# A helical minibinder against ribosomal silencing factor RsfS

A tryptophan on one of the strands of RsfS, the ribosomal silencing factor from Bacteroidota, lay at the heart of the site reviewed here. The strands around it mixed greasy and acidic side chains, and a helical stretch added a hydrophobic patch alongside. Every structure and binding effect described below was predicted by computation, and none was measured.

Target sequence: MSEIISREKVTNLSEAIIFGIQEKKGKDICVLDLRHLENPSCDYFIICSGDSSTHVKAIAESVSEETRKLLNDKPWHIEGLENSEWILLDYVNIVVHVFLPHVRDFYNIEELWADAKIKVYQNIE

Starting binder, 70 residues: PSEEEEKEYERKKKELREIIKEVLKEYDLENLTSSDLKEIYLKVVEKADKLMLKYVLFEIPQIVEELKSQ

Predicted structure:
């Protein structure tokens, strides 16, 4: 599936987050729809990877900046900025996870949430 | 978040971290497997406040590294 979200088409928080990830060339973007599960703690996880701790941090900062600029929305909390191997941005109903690839592979969030409905976005470049 | 919301968040985060520490006592932290991580996750979710469930996966590795450094 090829889907690149343009700034002009952003209408909701999920789209703004994905746009922010794409602006910094975040890789392997995956949206886990949790709404149908028996006891969801939020509506969606949005997951992506950066190539280095510097890249992971840049992606997270882009997400925070673009959601603020486009929708006047800011994360409730951000965790993990100090070492930037795994950053969590909590937007209450959406939680964004930005990982180094080996961290993502080890914890394998997608397998733990295998019952979630998954949408995958094509990498830019 | 308000001052009251931030204070409540920090209280719940502390409670979550204590739950994770208790569950982790049953495991060899130097030799965790993905099967162990799934089991740990499920045990923590069973005990944790519903509002904190979205943080469980992130917090587990934080606590594992903290305990290994002690």

The binder's first helix ran past the target's Trp76, His77 and Glu79, and its second covered Phe106, Tyr107, Leu112 and Trp113. Its third crossed the central tryptophan, Trp86, and reached the target's Leu88 and Asp90. Each step mutated the current lead, meaning the best design up to that point, and was judged against it.

## The strand face and its borders

In step 1, the pair Y41A and Y55N was likely a setback for predicted binding. The binder's Tyr55 had rested against the target's Leu88 and hydrogen-bonded to Asp90, whereas asparagine only grazed them. Binder Ala41 touched the target's Leu112 but gave up Trp113. Two rings went at once, so neither loss could take the blame alone.

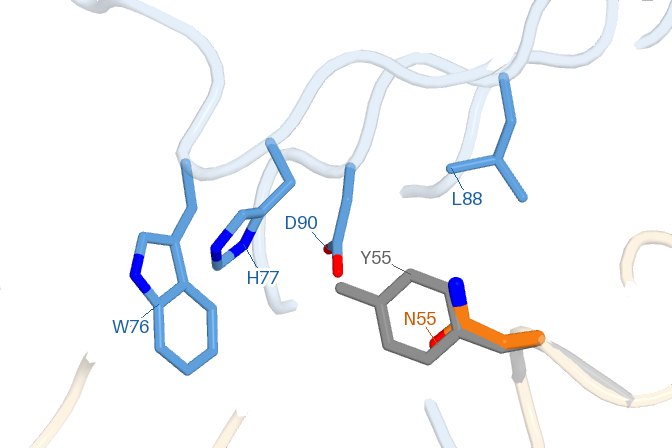
Y55N near target Trp76, His77, Leu88 and Asp90, with the old side chain gray, the new one orange and the target's residues blue. Dashes in these pictures mark polar contacts in a single prediction; the text counts only contacts that most of the models share.

With F58E in step 2, the modelled binder appeared to hold the target less tightly. Its Phe58 had spread across the target's Glu79, Gly80, Trp86 and Leu88. Glutamate kept only the packing against Trp86 and put a negative charge beside Glu79, probably adding repulsion to the loss of hydrophobic cover.

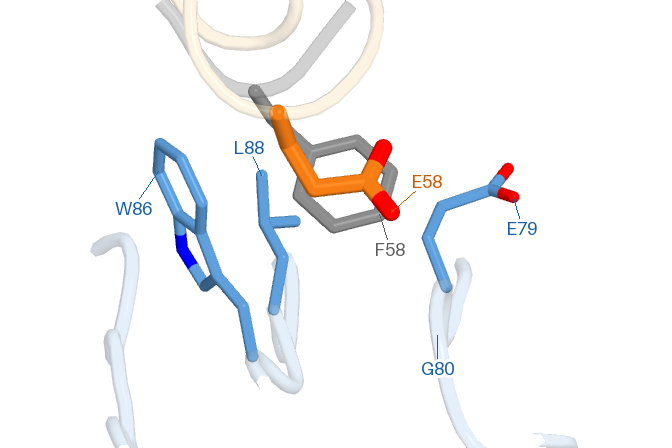
F58E among target Glu79, Gly80, Trp86 and Leu88.

When step 3 introduced L53N and Y55N, predicted binding declined. Binder position 53 loosened against the target's Ser41, and position 55 again lost its hold on Leu88 and Asp90. The overlap with step 1 suggested that the binder's Tyr55 mattered, although it was never mutated alone.

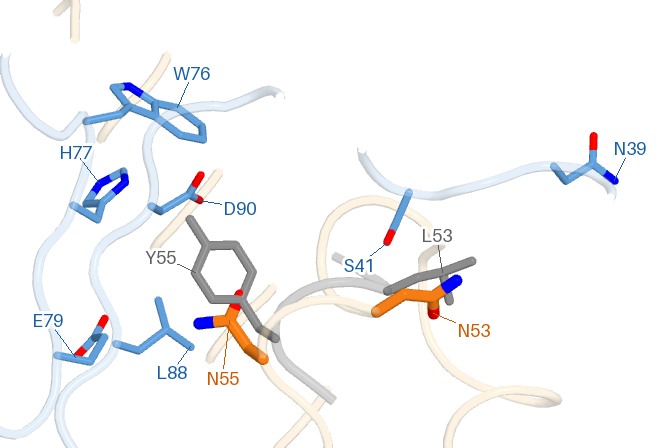
L53N and Y55N with target residues including Ser41, Glu79, Leu88 and Asp90.

E6T, in step 4, was likely a wash. The binder's Glu6 had leaned on the target's His77 and hydrogen-bonded to it, while the shorter threonine found no lasting partner. That bond seemed dispensable, perhaps because water could readily replace it.

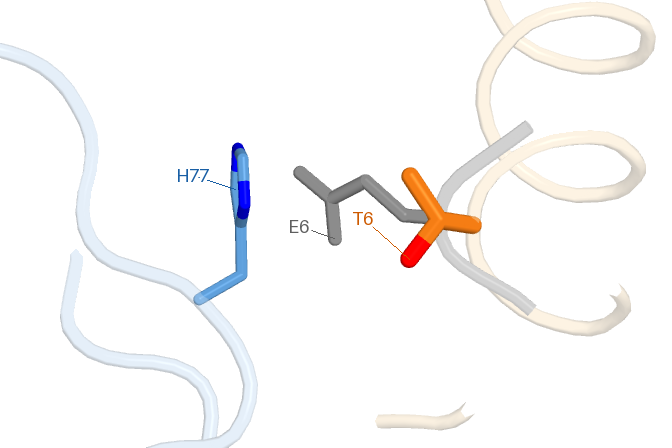
E6T beside target His77.

With L37R and L53M in step 5, the binder was predicted to bind about as tightly as before. Its Arg37 stayed against the target's Phe106 but lost Tyr107, and its Met53 only brushed the target's Asn39 and Ser41. Arginine's hydrocarbon stem may have partly stood in for leucine.

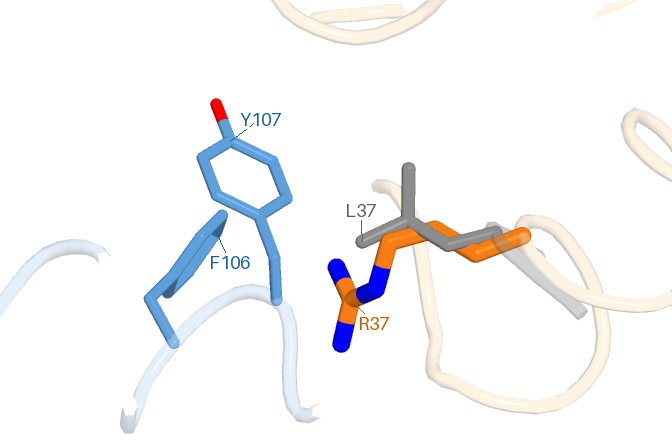
L37R beside target Phe106 and Tyr107.

## Around the target's Asp90 and Ser41

When Y9L and K54V entered in step 6, computed binding fell. The binder's Lys54 had lain along the target's Cys42 and Val95, formed a salt bridge with Asp90, and hydrogen-bonded to Ser41 and the Val92 backbone. Valine touched Ser41 and Val95 but made none of those polar links. Binder Leu9 also traded a hydrogen bond to the target's Glu79 for contact with Trp76, so either mutation could have contributed.

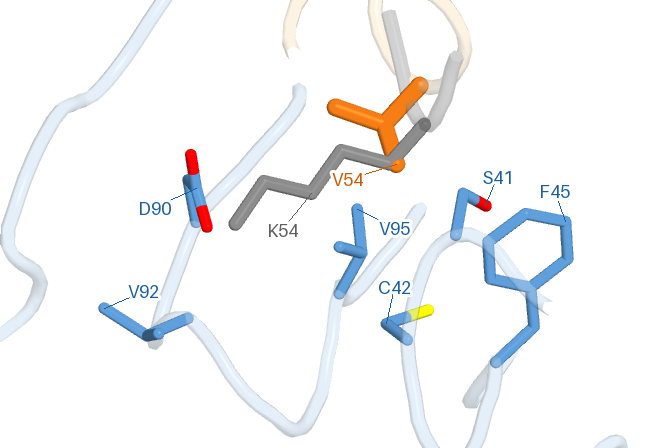
K54V among target Ser41, Cys42, Asp90, Val92 and Val95.

K50S, in step 7, likely made little difference. The binder's Lys50 had only skimmed the target's Asn39 and Ser41, and serine skimmed Ser41 alone. Binder Tyr41 also slipped off the target's Trp113 without evident cost. The starting design remained the current lead.

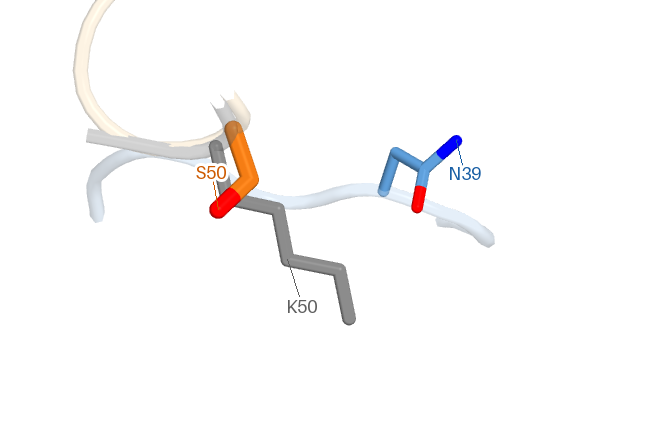
K50S near target Asn39.

## The helical patch

With S34Q and Y41W in step 8, the modelled binder appeared to grip the target more tightly. Its Ser34 had lacked a regular partner, but the longer glutamine lay against the target's Phe106 and hydrogen-bonded to the backbone of Asp105 and Phe106. Binder Trp41 covered both Leu112 and Trp113 of the target, where tyrosine had met only Trp113. Greater reach at either position could explain the gain, and both mutations were carried forward.

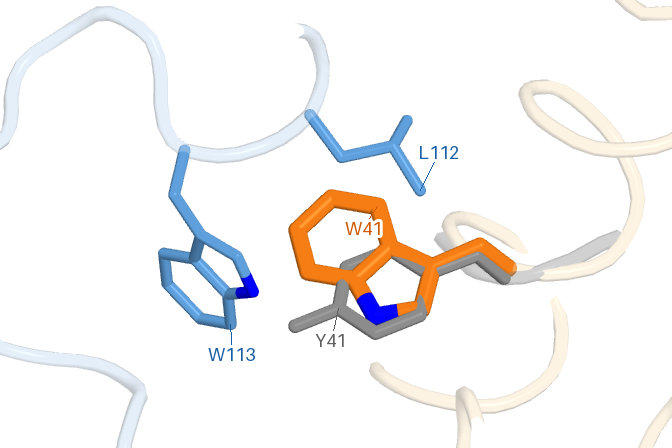
Y41W against target Leu112 and Trp113.

## Across the strands, from Asp90 to Glu79

When step 9 put K38I and K54I into the current lead, predicted binding weakened. Binder position 38 lost the target's Leu112. At position 54, isoleucine kept the target's Val95 but forfeited Cys42, the Asp90 salt bridge and the Val92 hydrogen bond. As in step 6, a branched hydrocarbon seemed a poor substitute for lysine's long stem and charged tip, though the second mutation clouded the comparison.

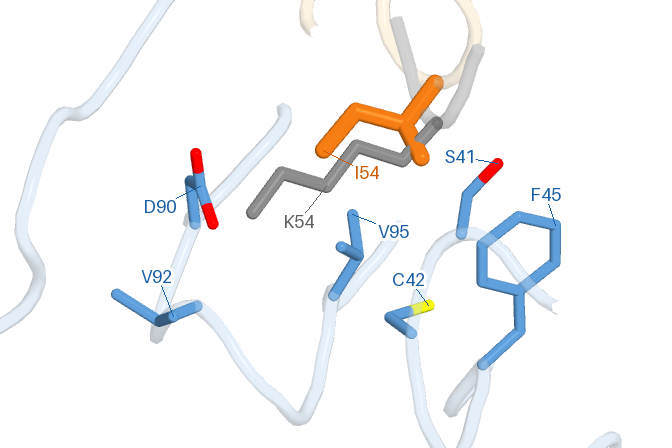
K54I among target Cys42, Asp90, Val92 and Val95.

The pairing of E5W and F58Y in step 10 was likely a setback. The binder's Trp5 made weaker contact with the target's Trp76 than glutamate had. Binder Tyr58 preserved the ring's packing and added a hydrogen bond to the target's Gly80 backbone, but binder Glu59 now sat close to the like-charged target Glu79. That repulsion, or the cost of burying a hydroxyl, may have outweighed the new bond.

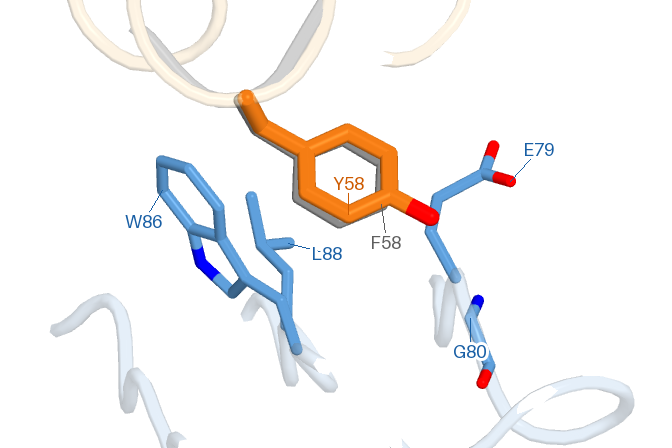
F58Y among target Glu79, Gly80, Trp86 and Leu88.

With E59F in step 11, the binder was predicted to bind more tightly. Its Glu59 had made no persistent contact, whereas phenylalanine settled against the target's Glu79. Elsewhere, binder Ile60 gained the target's Tyr107, and binder Leu57 lost Ile109. The benefit belonged to this one mutation and plausibly came from added packing, removal of an acid near Glu79, or both. E59F joined the current lead.

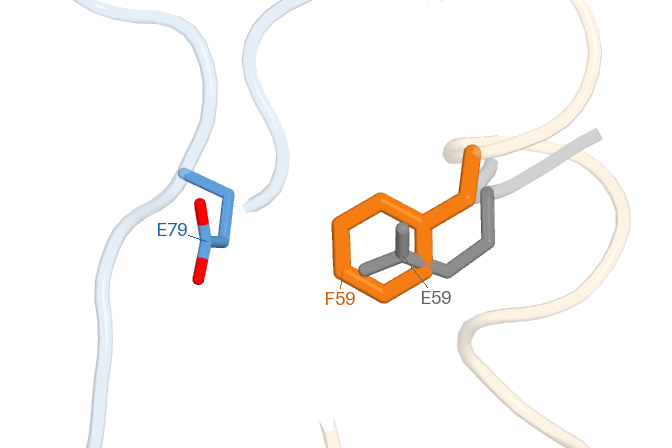
E59F beside target Glu79.

## The target's Phe106 and Tyr107, and the Asn39 loop

When L37V and I63V were introduced in step 12, computed binding improved. The binder's Val37 touched the target's Phe106 and Tyr107 just as leucine had, and position 63 stayed off the interface. Binder Leu57 gained the target's Trp86, Tyr107 and Ile109, while binder Phe58 lost Gly80 and Ile60 lost Tyr107. The smaller side chains may have let the helices reseat, but their own contacts did not explain the result. Both mutations were kept.

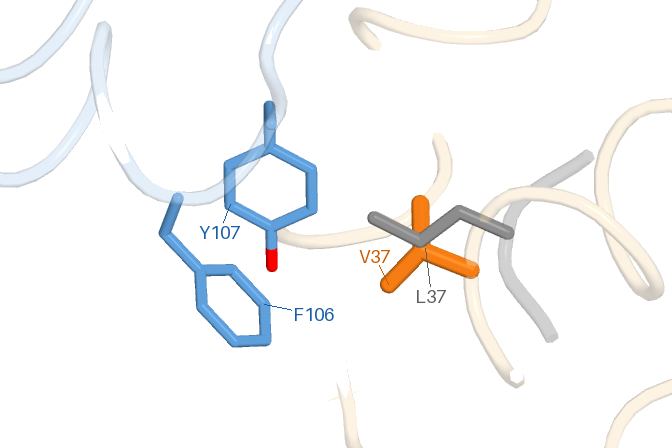
L37V against target Phe106 and Tyr107.

K50N, in step 13, was likely neutral and was not retained. Asparagine, like lysine, made only glancing contact with the target's Asn39 and Ser41, consistent with a position on the fringe of the site.

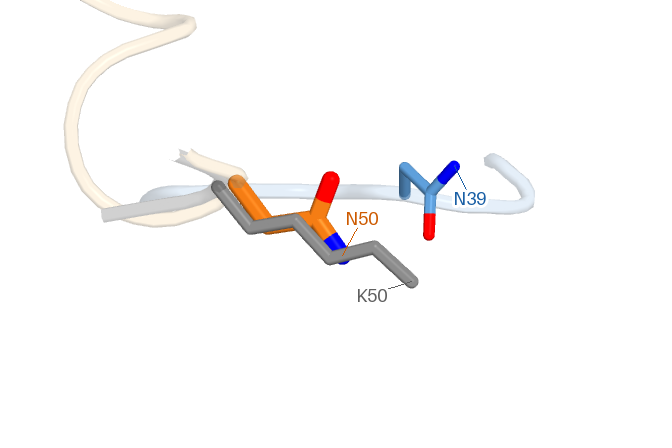
K50N near target Asn39.

## The hydrophobic centre

With F58L and F59N in step 14, the modelled binder appeared to bind less tightly. Its Leu58 still reached the target's Glu79, Trp86 and Leu88, but its Asn59 fell away from Glu79. Undoing the packing added in step 11 was a plausible cause, and leucine may also have fitted less well than a flat ring.

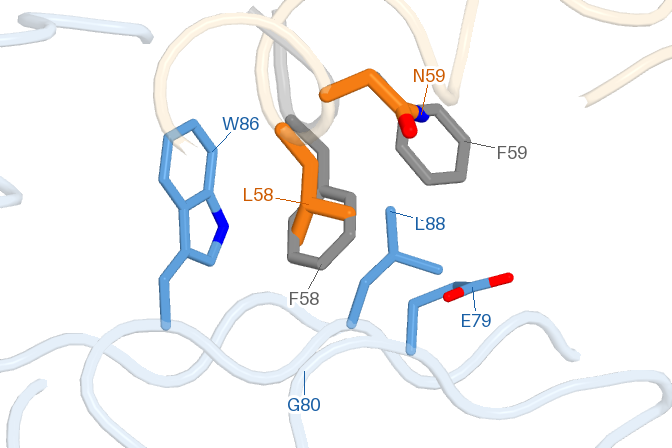
F58L and F59N with target Glu79, Gly80, Trp86 and Leu88.

When step 15 brought in K38M and L57R, predicted binding dropped sharply. The binder's Met38 maintained contact with the target's Leu112. Binder Leu57 had nestled among the target's Trp86, Tyr107, Ile109 and Leu112, and arginine lost both aromatic partners, while binder Trp41 parted from the target's Trp113. Placing a charge in this greasy hollow was the likelier cause, though it was not tested alone.

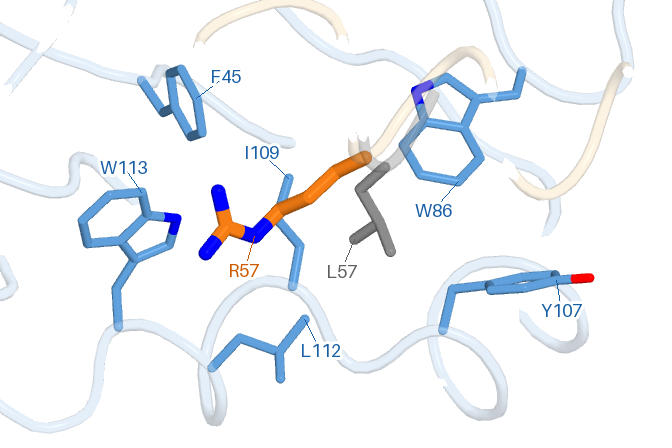
L57R among target Trp86, Tyr107, Ile109, Leu112 and Trp113.

In step 16, P1V with F58V was likely a loss for predicted binding. The binder's Val1 touched the target's Trp76 as proline had. Its Val58 kept the target's Trp86 and Leu88 but no longer reached Glu79, and neighbouring binder Leu57 lost Tyr107. Valine was probably too small to replace the ring, although the two mutations were not separated.

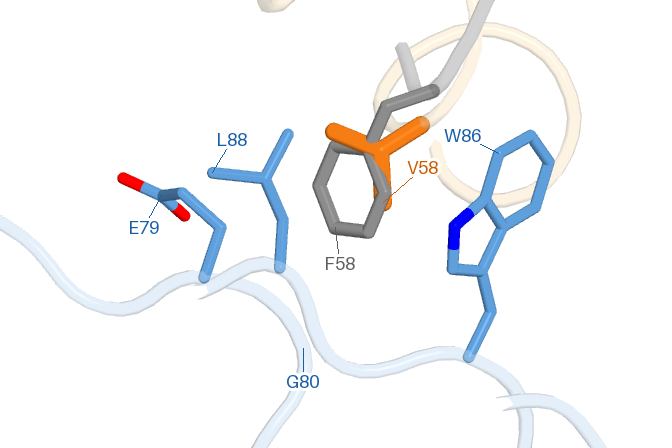
F58V among target Glu79, Gly80, Trp86 and Leu88.

## The rim and the surface around Gly80

With L32M and K50N in step 17, the binder's computed affinity appeared about unchanged. Its loop residue 32 only brushed the target's Phe106 as either leucine or methionine, and position 50 remained at the margin of the target's Asn39 and Ser41. Neither mutation was kept.

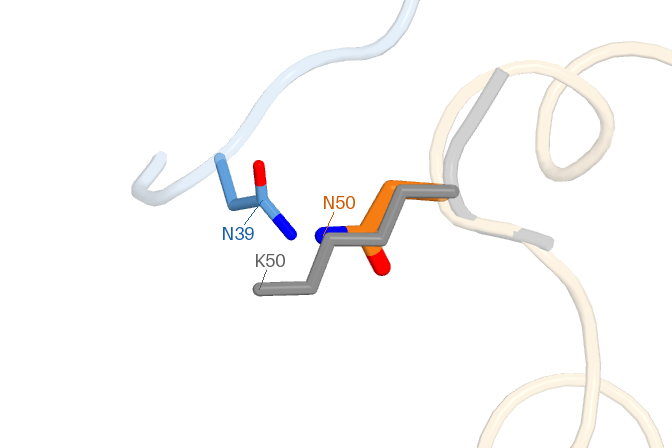
K50N beside target Asn39.

When Q62I was introduced in step 18, predicted binding held steady. The binder's Gln62 had scarcely reached the target's Gly80, so little was surrendered when isoleucine made no stable contact. The current lead stayed in place.

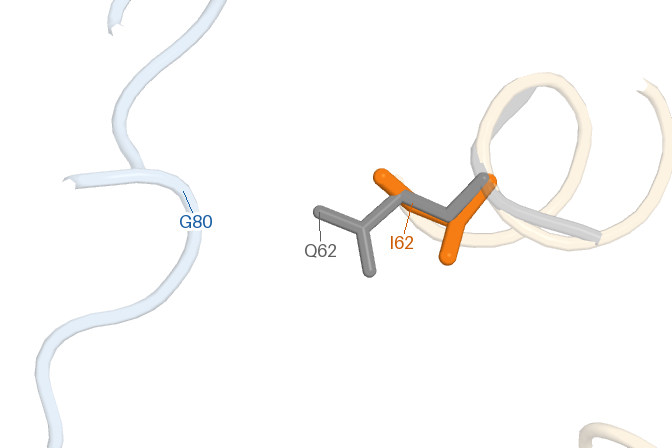
Q62I near target Gly80.

P1I with F58E, in step 19, was likely a major setback for predicted binding. The binder's Ile1 and Glu5 both left the target's Trp76. Binder Glu58 lay against the target's Glu79, Trp86 and Leu88 and even hydrogen-bonded to Trp86. As step 2 had suggested, an acid was probably costly on a greasy surface beside another acid, and the loosened N-terminus may have added to the penalty.

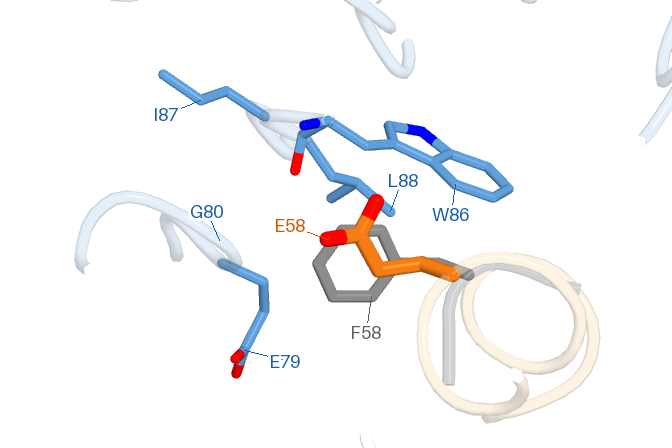
F58E among target Glu79, Gly80, Trp86, Ile87 and Leu88.

## The whole interface

The best design emerged at step 12 and carried S34Q, L37V, Y41W, E59F and I63V. It was predicted to bind far better than the start, with a confidently modelled interface.

Final binder: PSEEEEKEYERKKKELREIIKEVLKEYDLENLTQSDVKEIWLKVVEKADKLMLKYVLFFIPQVVEELKSQ

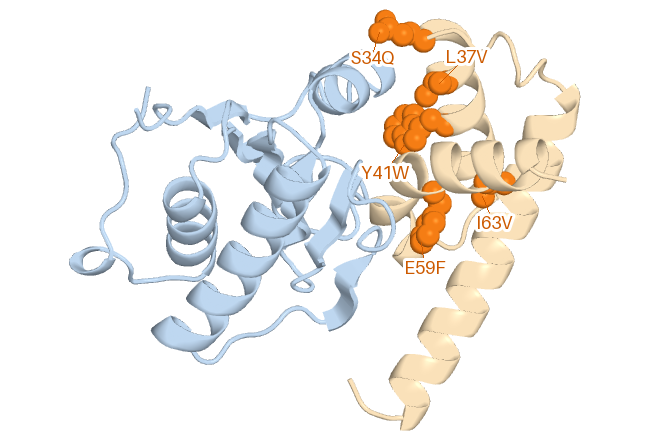
The final complex, with the target pale blue, the binder pale orange and the side chains that differ from the start as orange spheres.

The predictions favored a hydrophobic centre on the binder's third helix, with Leu57 in the hollow beside the target's Trp86 and Tyr107, and Phe58 across Trp86 and Leu88. Every variant that replaced binder Phe58 fared worse, though only glutamate was tested alone. Next to it, phenylalanine was preferred to glutamate at position 59, facing the target's Glu79. The target's Asp90 seemed best served by a long, positively charged lysine at binder position 54 and a hydrogen-bonding tyrosine at 55.

On the binder's second helix, the predictions favored Gln34 reaching the target's backbone together with a broad Trp41 over Leu112 and Trp113. A compact binder Val37 was favored in combination with Val63. Binder positions 6, 32, 50 and 62 tolerated the substitutions tried. The predictions argued against charged side chains at binder positions 57 and 58, small replacements for the rings at 55 and 58, and purely hydrophobic replacements for Lys54.